# Fitting a minibinder to an RNA 2',3'-cyclic phosphodiesterase

How can a small protein cover exposed aromatic rings while also satisfying the acidic side chains and backbone groups beside them? That is the problem posed by this site on an RNA 2',3'-cyclic phosphodiesterase from Acidobacteriota. Every structure and binding verdict here is a prediction drawn from a modelled interface, not a measurement.

Target: MAKRMFIAVDLSKEARAAAAGMISAAEQDFPDAKVKWEFPAKLHLTLRFLGPVDDRKVAYVLNAVRTAATFTKLFNITLAGAGVFPNTRRPRVIWLGVREGREELTGLANGLEEALPAEYLQGEHREFSPHCTIGRIKAPESCRKLVHALEDRPFEPVSWTVNEIVLYESVLLPTGSVYSAIERVTLFLG

Starting 63-residue binder: MTKEKYLRIAEEMIERGRKDEKARKIYFRAVKIAQERLGDPGDDSSFIELLAQILKEEFKKLK

Predicted complex (target, then binder):
Amino acid sequence: MAKRMFIAVDLSKEARAAAAGMISAAEQDFPDAKVKWEFPAKLHLTLRFLGPVDDRKVAYVLNAVRTAATFTKLFNITLAGAGVFPNTRRPRVIWLGVREGREELTGLANGLEEALPAEYLQGEHREFSPHCTIGRIKAPESCRKLVHALEDRPFEPVSWTVNEIVLYESVLLPTGSVYSAIERVTLFLG
Amino acid sequence: MTKEKYLRIAEEMIERGRKDEKARKIYFRAVKIAQERLGDPGDDSSFIELLAQILKEEFKKLK
């Protein structure tokens, strides 16, 4: 059997609430923008998407997560700024950025790449860019005002200490994807 | 060799890797070598035993 998995850092309760406020304000201010906004409970900072993982290989994935975590000290993240991917002309994803903690998140992503079995390293050859996805755009032309406002509307920076990374399972239900933590792995306390 | 002894070897090498980038890279490499040698065992504790053996070999090569 195979489970769909990804590895991530959680938002703090406060950062999740701030992101939820941003989403609510965007829905209120731009009701015509055709965006599938994320549930606040599903917000996270992705380190690596794995896709389907065979149950027989989960032990190797867990070891890779533990290896990356044990060599990374606790660090601070600051969630700040908002933007879109891939660009403002044809946007598909709305995100909140990372100011402080980018190097540490990148180090974790690199450590995972080094420790994961080769079959889970396939996929996009894109530079790792720490971010929190808050919405997915269905019709880019409907979002011009919203995208422009992201440049002019500051997201108040929110900071927290990261002390763990999480191996998540993603299950697609009729009502949408549900994330369940398989294991939470503590970083090096120093 | 008992599982506890293998875990202590791994922990010692983790402590070295926290202090030295070269030791850390050896640890990551040992993980990959262990995966390649053991194949597809699932939740087999043999992985921990093999990892400890590889760590001892690799660190000896670097003094």

Each design is compared with the parent, the best design so far. Substitutions are always in the binder, and the residues it contacts are the target's.

## Helix 2 and its neighbours

Problem 1. Identify the impact of R24K, K25R and K32R. Binder Arg24 rests on target Phe71, Lys25 has no lasting partner, and Lys32 touches Glu114 and Ala115 while hydrogen-bonding to the Leu116 backbone.

Solution. Predicted binding is essentially unaffected, so the parent stays. Arg32 bonds to the backbones of target Glu113, Glu114 and Leu116, and Arg25 forms a salt bridge with Glu114. These added polar contacts may only repay the cost of displacing water.

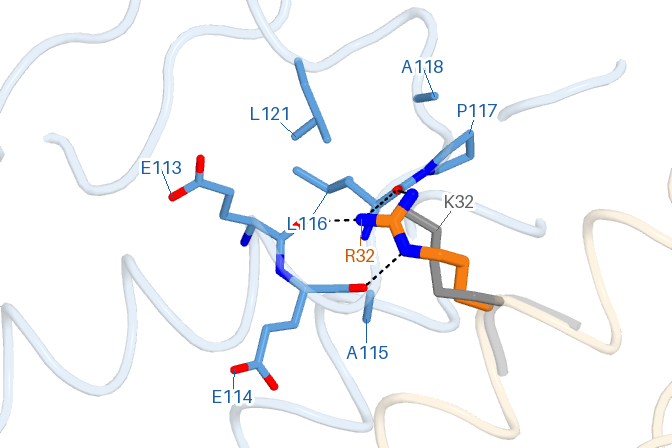
K32R near target Glu113, Glu114 and Leu116, with the old side chain gray, the new one orange and target residues blue. Only one of the repeated predictions is pictured each time, with dashes for its possible hydrogen bonds; a bond that most other predictions lack is treated as absent in the text.

Problem 2. Determine whether binding rises after R16E, G17A, F28L and S45E. Of the replaced residues, only Phe28 is well engaged, lying against target Thr67, Phe71, Gly111, Glu114 and Ala115.

Solution. No, it is predicted to fall sharply, and no reliable complex emerges. Losing the ring may contribute, but its effect is not isolated.

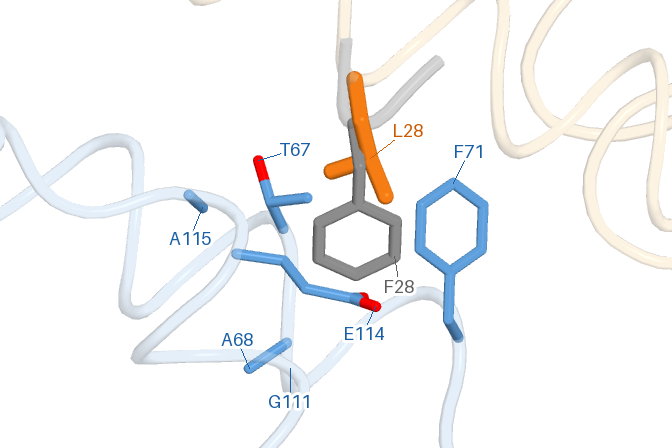
F28L among target Thr67, Phe71, Glu114 and Ala115.

Problem 3. In what direction, if any, would R18Y, R24Y, V31Y and D43V move binding? Binder Arg18 hydrogen-bonds to target Thr70 and touches Phe71 and Phe188; Arg24 meets Phe71, and Val31 meets Ala115.

Solution. Steeply downward, by prediction. The binder cannot be placed with confidence, possibly because three bulky tyrosines crowd its contact face.

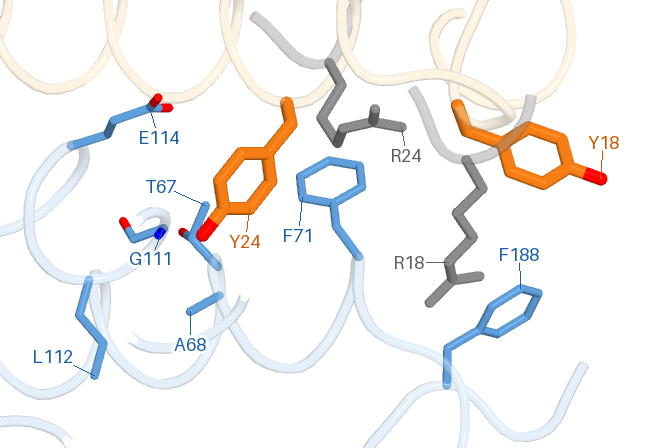
R18Y and R24Y overlaid on the parent's pose, near target Phe71 and Phe188.

Problem 4. Say we introduce R24K, Q35S and D40F. Binder Arg24 touches target Phe71, Gln35 contacts Tyr60 and Pro117 and bonds to the Ala115 backbone, and Asp40 pairs with Arg56. Gain, loss or no real change?

Solution. A predicted gain, and this becomes the parent. Lys24 keeps Phe71, Ser35 keeps Tyr60, and Phe40 lies against target Arg56 and Lys57. Binder Val31 now reaches Asn63 and Thr67, so the smaller serine may let helix 2 settle differently, though no single substitution can take the credit.

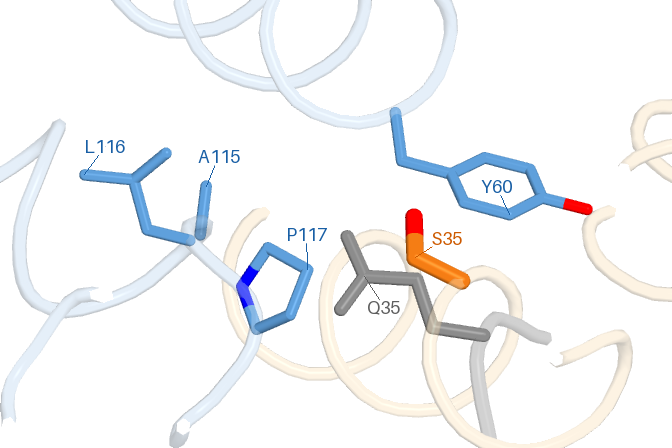
Q35S beside target Tyr60, Ala115 and Pro117.

Problem 5. Estimate whether Y27L, V31L, F40D and G42P improve, impair or maintain binding. Binder Tyr27 covers target Thr67 and Phe71, Val31 meets Asn63 and Thr67, Phe40 meets Arg56 and Lys57, and Gly42 grazes Tyr60.

Solution. They are expected to impair it severely. Both leucines make contact and Asp40 regains its salt bridge, but binder Leu38 leaves Tyr60 and Pro41 leaves Arg56. A rigid proline replacing glycine may distort the loop.

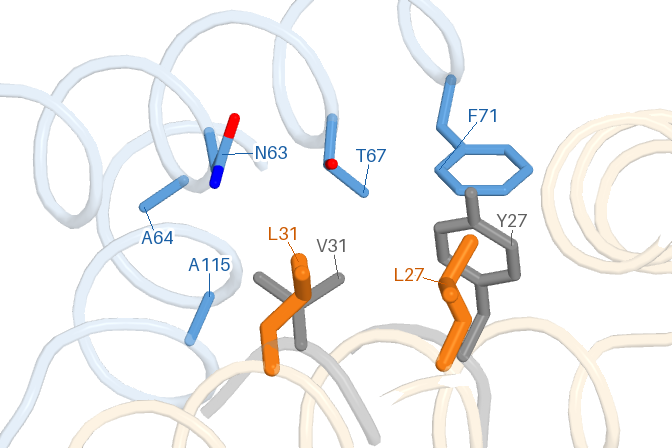
V31L and Y27L facing target Thr67, Phe71 and Ala115.

## The surface from target Phe71 to Ala118

Problem 6. Is the F28N, E36D, E57R design a poorer binder than the parent? Binder Phe28 fills the patch between target Phe71 and Ala115, while Glu36 touches Pro117 and bonds to the Ala118 backbone. Binder Glu57 has no regular contact.

Solution. Yes, it is predicted to be poorer. Asp36 keeps the backbone bond, and Asn28 hydrogen-bonds to target Glu114. In this combination, that bond seemingly fails to offset the lost nonpolar contact.

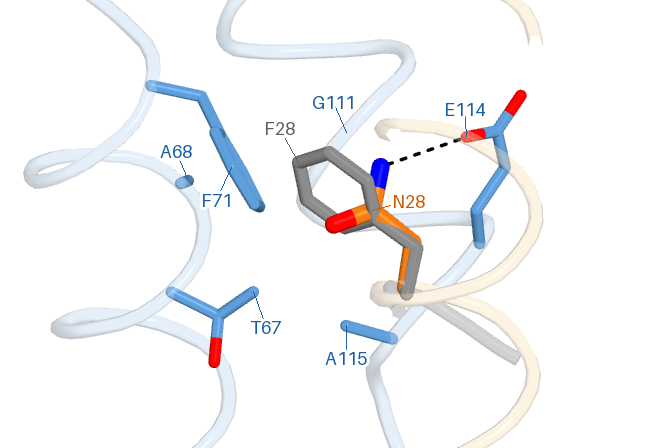
F28N near target Phe71, Glu114 and Ala115.

Problem 7. Identify the impact of F28A, L38R and F40L. Binder Phe28 occupies that same patch, Leu38 leans on target Tyr60, and Phe40 on Arg56 and Lys57.

Solution. Computed binding strength decreases greatly. The binder shifts, and none of the new side chains holds a contact, suggesting that too many supports vanish together.

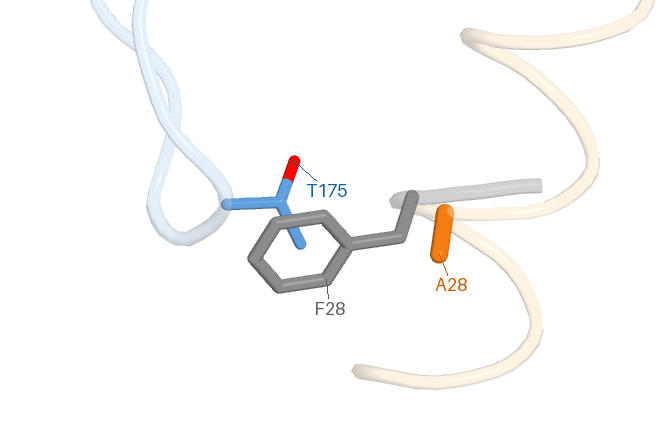
F28A near target Thr175, with the parent overlaid on the new pose.

Problem 8. Determine whether binding rises after F28W, K32R, S35Y and E36P. Binder Phe28 and Lys32 share target Glu114 and Ala115, Ser35 touches Tyr60, and Glu36 bonds to Ala118.

Solution. No, predicted binding falls far, with no trustworthy placement. Proline may disrupt helix 2, and the larger rings may not fit.

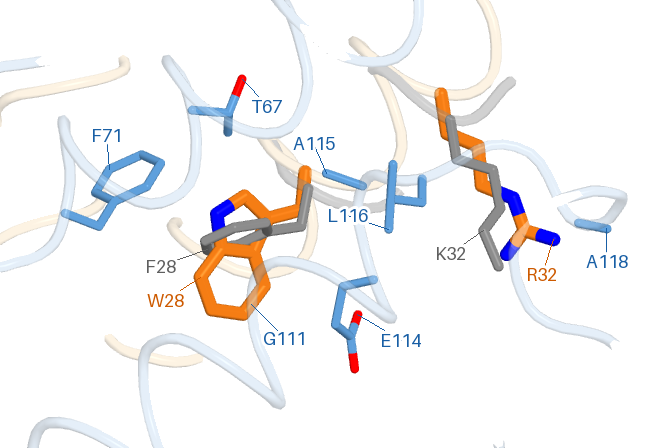
F28W and K32R near target Phe71, Glu114 and Leu116.

Problem 9. Which way, if any, would R8Q, Y27F and K32R move binding? Binder Arg8 is unengaged, Tyr27 covers target Thr67 and Phe71, and Lys32 runs along Glu114, Ala115 and Leu116.

Solution. Predicted binding stays about level, and the parent is kept. Phe27 preserves both contacts, so the tyrosine hydroxyl seems dispensable. Arg32 again adds bonds to the target backbone without an evident net benefit.

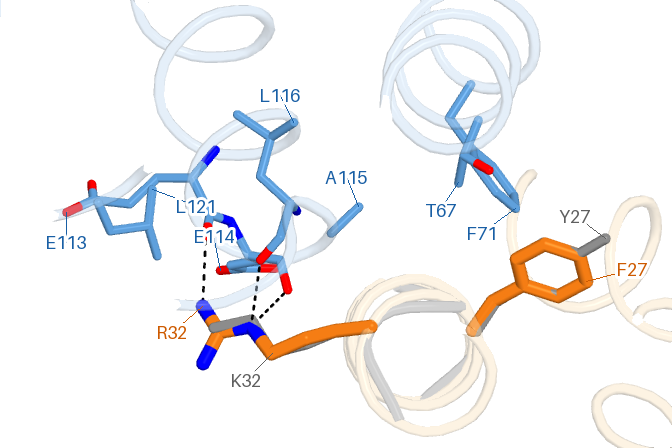
K32R and Y27F with target Thr67, Phe71, Glu113 and Leu116.

Problem 10. Say we make I14L, R29K and K32E. Binder Ile14 touches target Thr70 and Phe71, Arg29 brushes Glu114, and Lys32 spans Glu114 to Leu116. Gain, loss or neither?

Solution. A large predicted loss. Leu14 keeps its partners, but Glu32 instead bonds through its backbone to target Tyr60, and binder Glu36 and Leu38 lose contacts. The target's glutamates and backbone oxygens plausibly repel the new carboxylate.

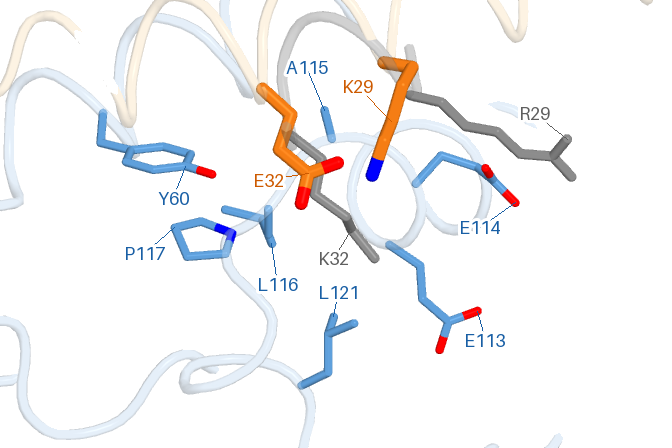
K32E and R29K with target Tyr60, Glu113 and Glu114.

Problem 11. Estimate the effect of F28L, K32M, S35D and G39R. Binder Phe28 and Lys32 both meet target Glu114 and Ala115, Ser35 touches Tyr60, and the Gly39 backbone bonds to Tyr60.

Solution. They are predicted to impair binding greatly. Leu28 retains most of the ring's contacts and Asp35 bonds to target Asn63, but Met32 touches only Ala115, and binder positions 36 and 39 lose their bonds. Removing the charge at 32 or the flexible glycine could be responsible.

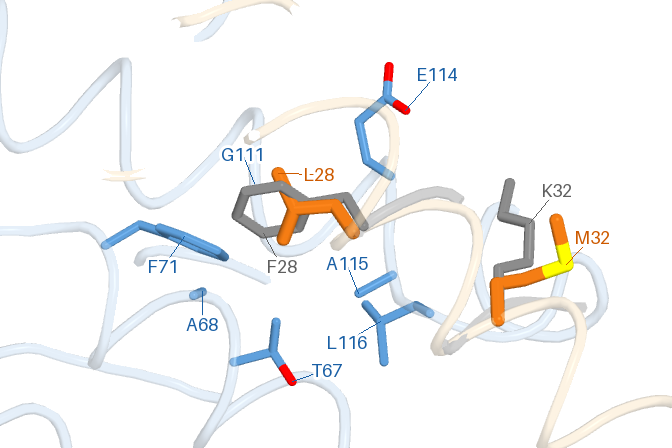
F28L and K32M against target Phe71, Glu114 and Ala115.

Problem 12. Is the F28N, K32R, E36D, D44Q design a poorer binder than the parent? Binder Phe28 sits between target Phe71 and Ala115, Lys32 spans Glu114 to Leu116, Glu36 meets Pro117 and Ala118, and Asp44 lacks a stable partner.

Solution. No, it is predicted to bind better, and becomes the parent. Asn28 bonds to target Glu114, Asp36 to the Ala118 backbone, and Gln44 to Asn63. Arg32 bonds to the Glu113 backbone and lies along Ala115, Leu116, Pro117 and Leu121. Design 6 shares F28N and E36D, so the difference probably comes from Arg32, Gln44 or both, although E57R is also absent here.

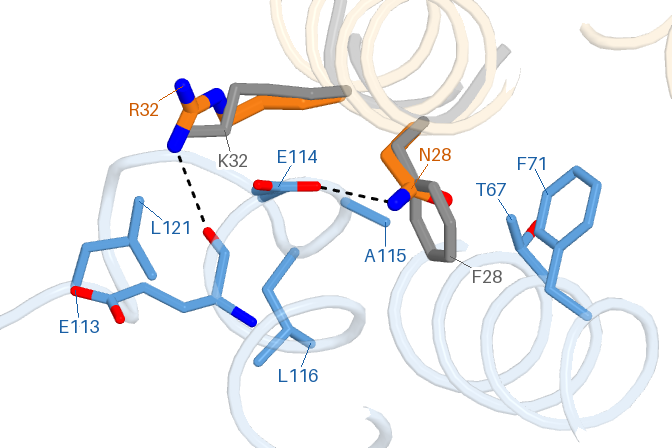
K32R and F28N beside target Glu113, Glu114 and Leu121.

## The binder's loop and surrounding helices

Problem 13. Identify the impact of Y27A, L38Y, F40M and P41F. Binder Tyr27 covers target Thr67 and Phe71, Leu38 rests on Tyr60, Pro41 only skims it, and Phe40 is now unengaged.

Solution. Predicted binding decreases drastically, leaving no dependable complex. Stripping the ring from position 27 while enlarging residues around the loop may spoil the fit.

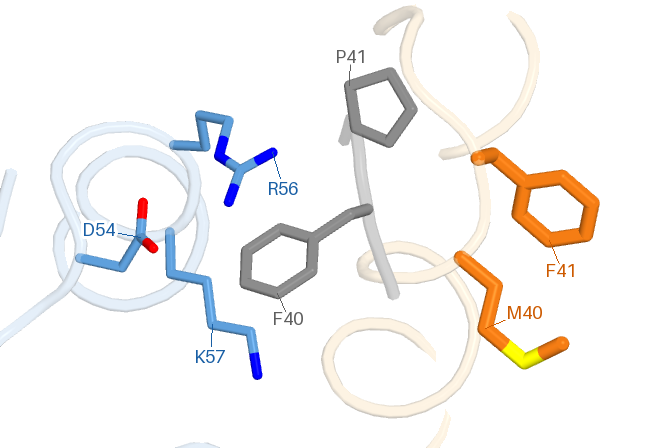
F40M and P41F overlaid on the parent's pose, near target Asp54, Arg56 and Lys57.

Problem 14. Determine whether binding rises after K19E, K25R and R37E. Binder Lys25 forms a salt bridge with target Glu114; Lys19 and Arg37 make no persistent contact.

Solution. No, it falls steeply in the prediction. The binder moves, Arg25 forms no bridge, and Arg32 loses target Leu121. Since design 1 tolerates K25R, the two charge reversals are likelier causes, perhaps through repulsion from the target's acidic groups.

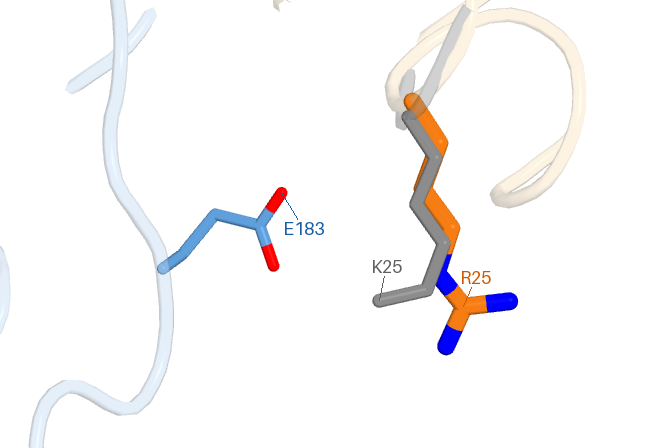
K25R near target Glu183, with the parent overlaid on the new pose.

Problem 15. In what direction, if any, would R32L, F40L and Q44M move binding? Binder Arg32 bonds to the target's Glu113 backbone and lines the following loop, Gln44 bonds to Asn63, and Phe40 is free.

Solution. Far downward, as modelled, with no convincing bound arrangement. Leucine and methionine side chains cannot donate hydrogen bonds, which may explain the loss.

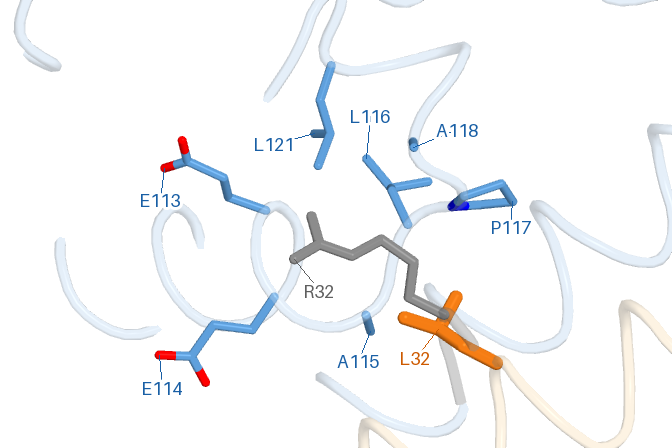
R32L near target Glu113, Leu116 and Leu121.

Problem 16. Say we introduce R32Q, Q44A and F47A. Binder Arg32 holds that same target loop, while Gln44 and Phe47 both meet Asn63. Gain, loss or no real change?

Solution. A heavy predicted loss, and the binder's position becomes uncertain. The alanines probably remove helix 3's foothold, while glutamine lacks arginine's charge and reach.

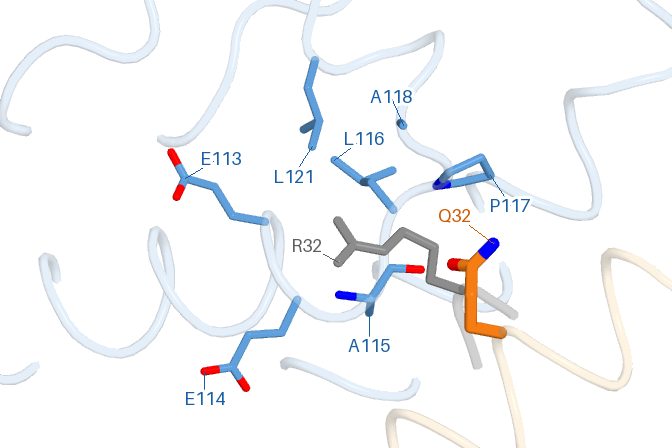
R32Q beside target Glu113, Pro117 and Leu121.

Problem 17. Estimate whether R18K, L38R and F40Y improve, impair or maintain binding. Binder Arg18 bonds to target Thr70 and lies against Phe71 and Phe188, Leu38 touches Tyr60, and Phe40 has no partner.

Solution. They are expected to impair it badly, and no credible complex results. Lysine keeps the charge but lacks arginine's flat, multi-donor tip, which may matter here. L38R, also present in design 7, is another suspect.

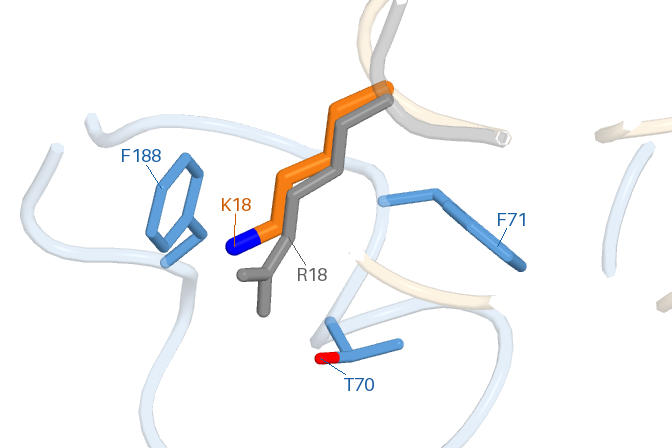
R18K overlaid on the parent's pose, near target Thr70, Phe71 and Phe188.

## The whole interface

Design 12 is the best overall and is predicted to bind better than the start. It carries R24K, Q35S and D40F from design 4, plus F28N, K32R, E36D and D44Q.

Final binder: MTKEKYLRIAEEMIERGRKDEKAKKIYNRAVRIASDRLGFPGDQSSFIELLAQILKEEFKKLK

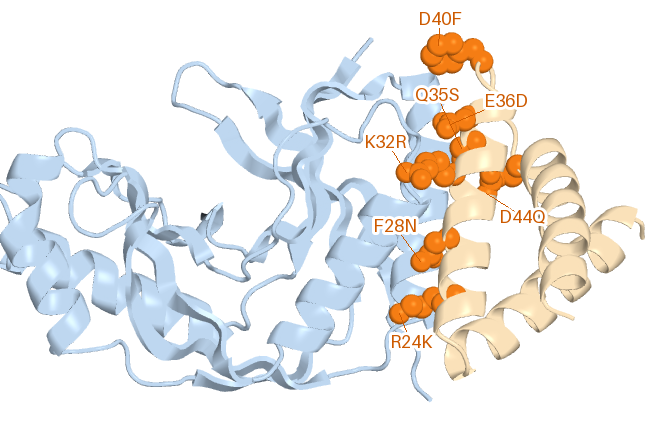
The final complex, with the target pale blue, the binder pale orange and side chains that differ from the start as orange spheres.

Because substitutions always come in groups, preferences at single positions are inferences. The predictions favor covering target Phe71 with binder Ile14, Arg18, a lysine or arginine at 24 and an aromatic ring at 27, with Arg18 also bonding to Thr70. Along target Tyr60, Asn63 and Thr67, they favor the binder's compact Val31 and Ser35, nonpolar Leu38 and Phe47, and a hydrogen-bonding amide at 44.

At the target's acidic helix end and the adjoining loop, they favor long, positive side chains at binder positions 25 and 32, and a carboxylate at 36 to meet the Ala118 backbone. Position 28 can be phenylalanine, or asparagine when accompanied by Arg32 and Gln44. They disfavor combinations that remove the positive charge at 32, turn basic residues acidic, put arginine at 38, crowd the face with larger rings, or add proline to helix 2 or the loop after it.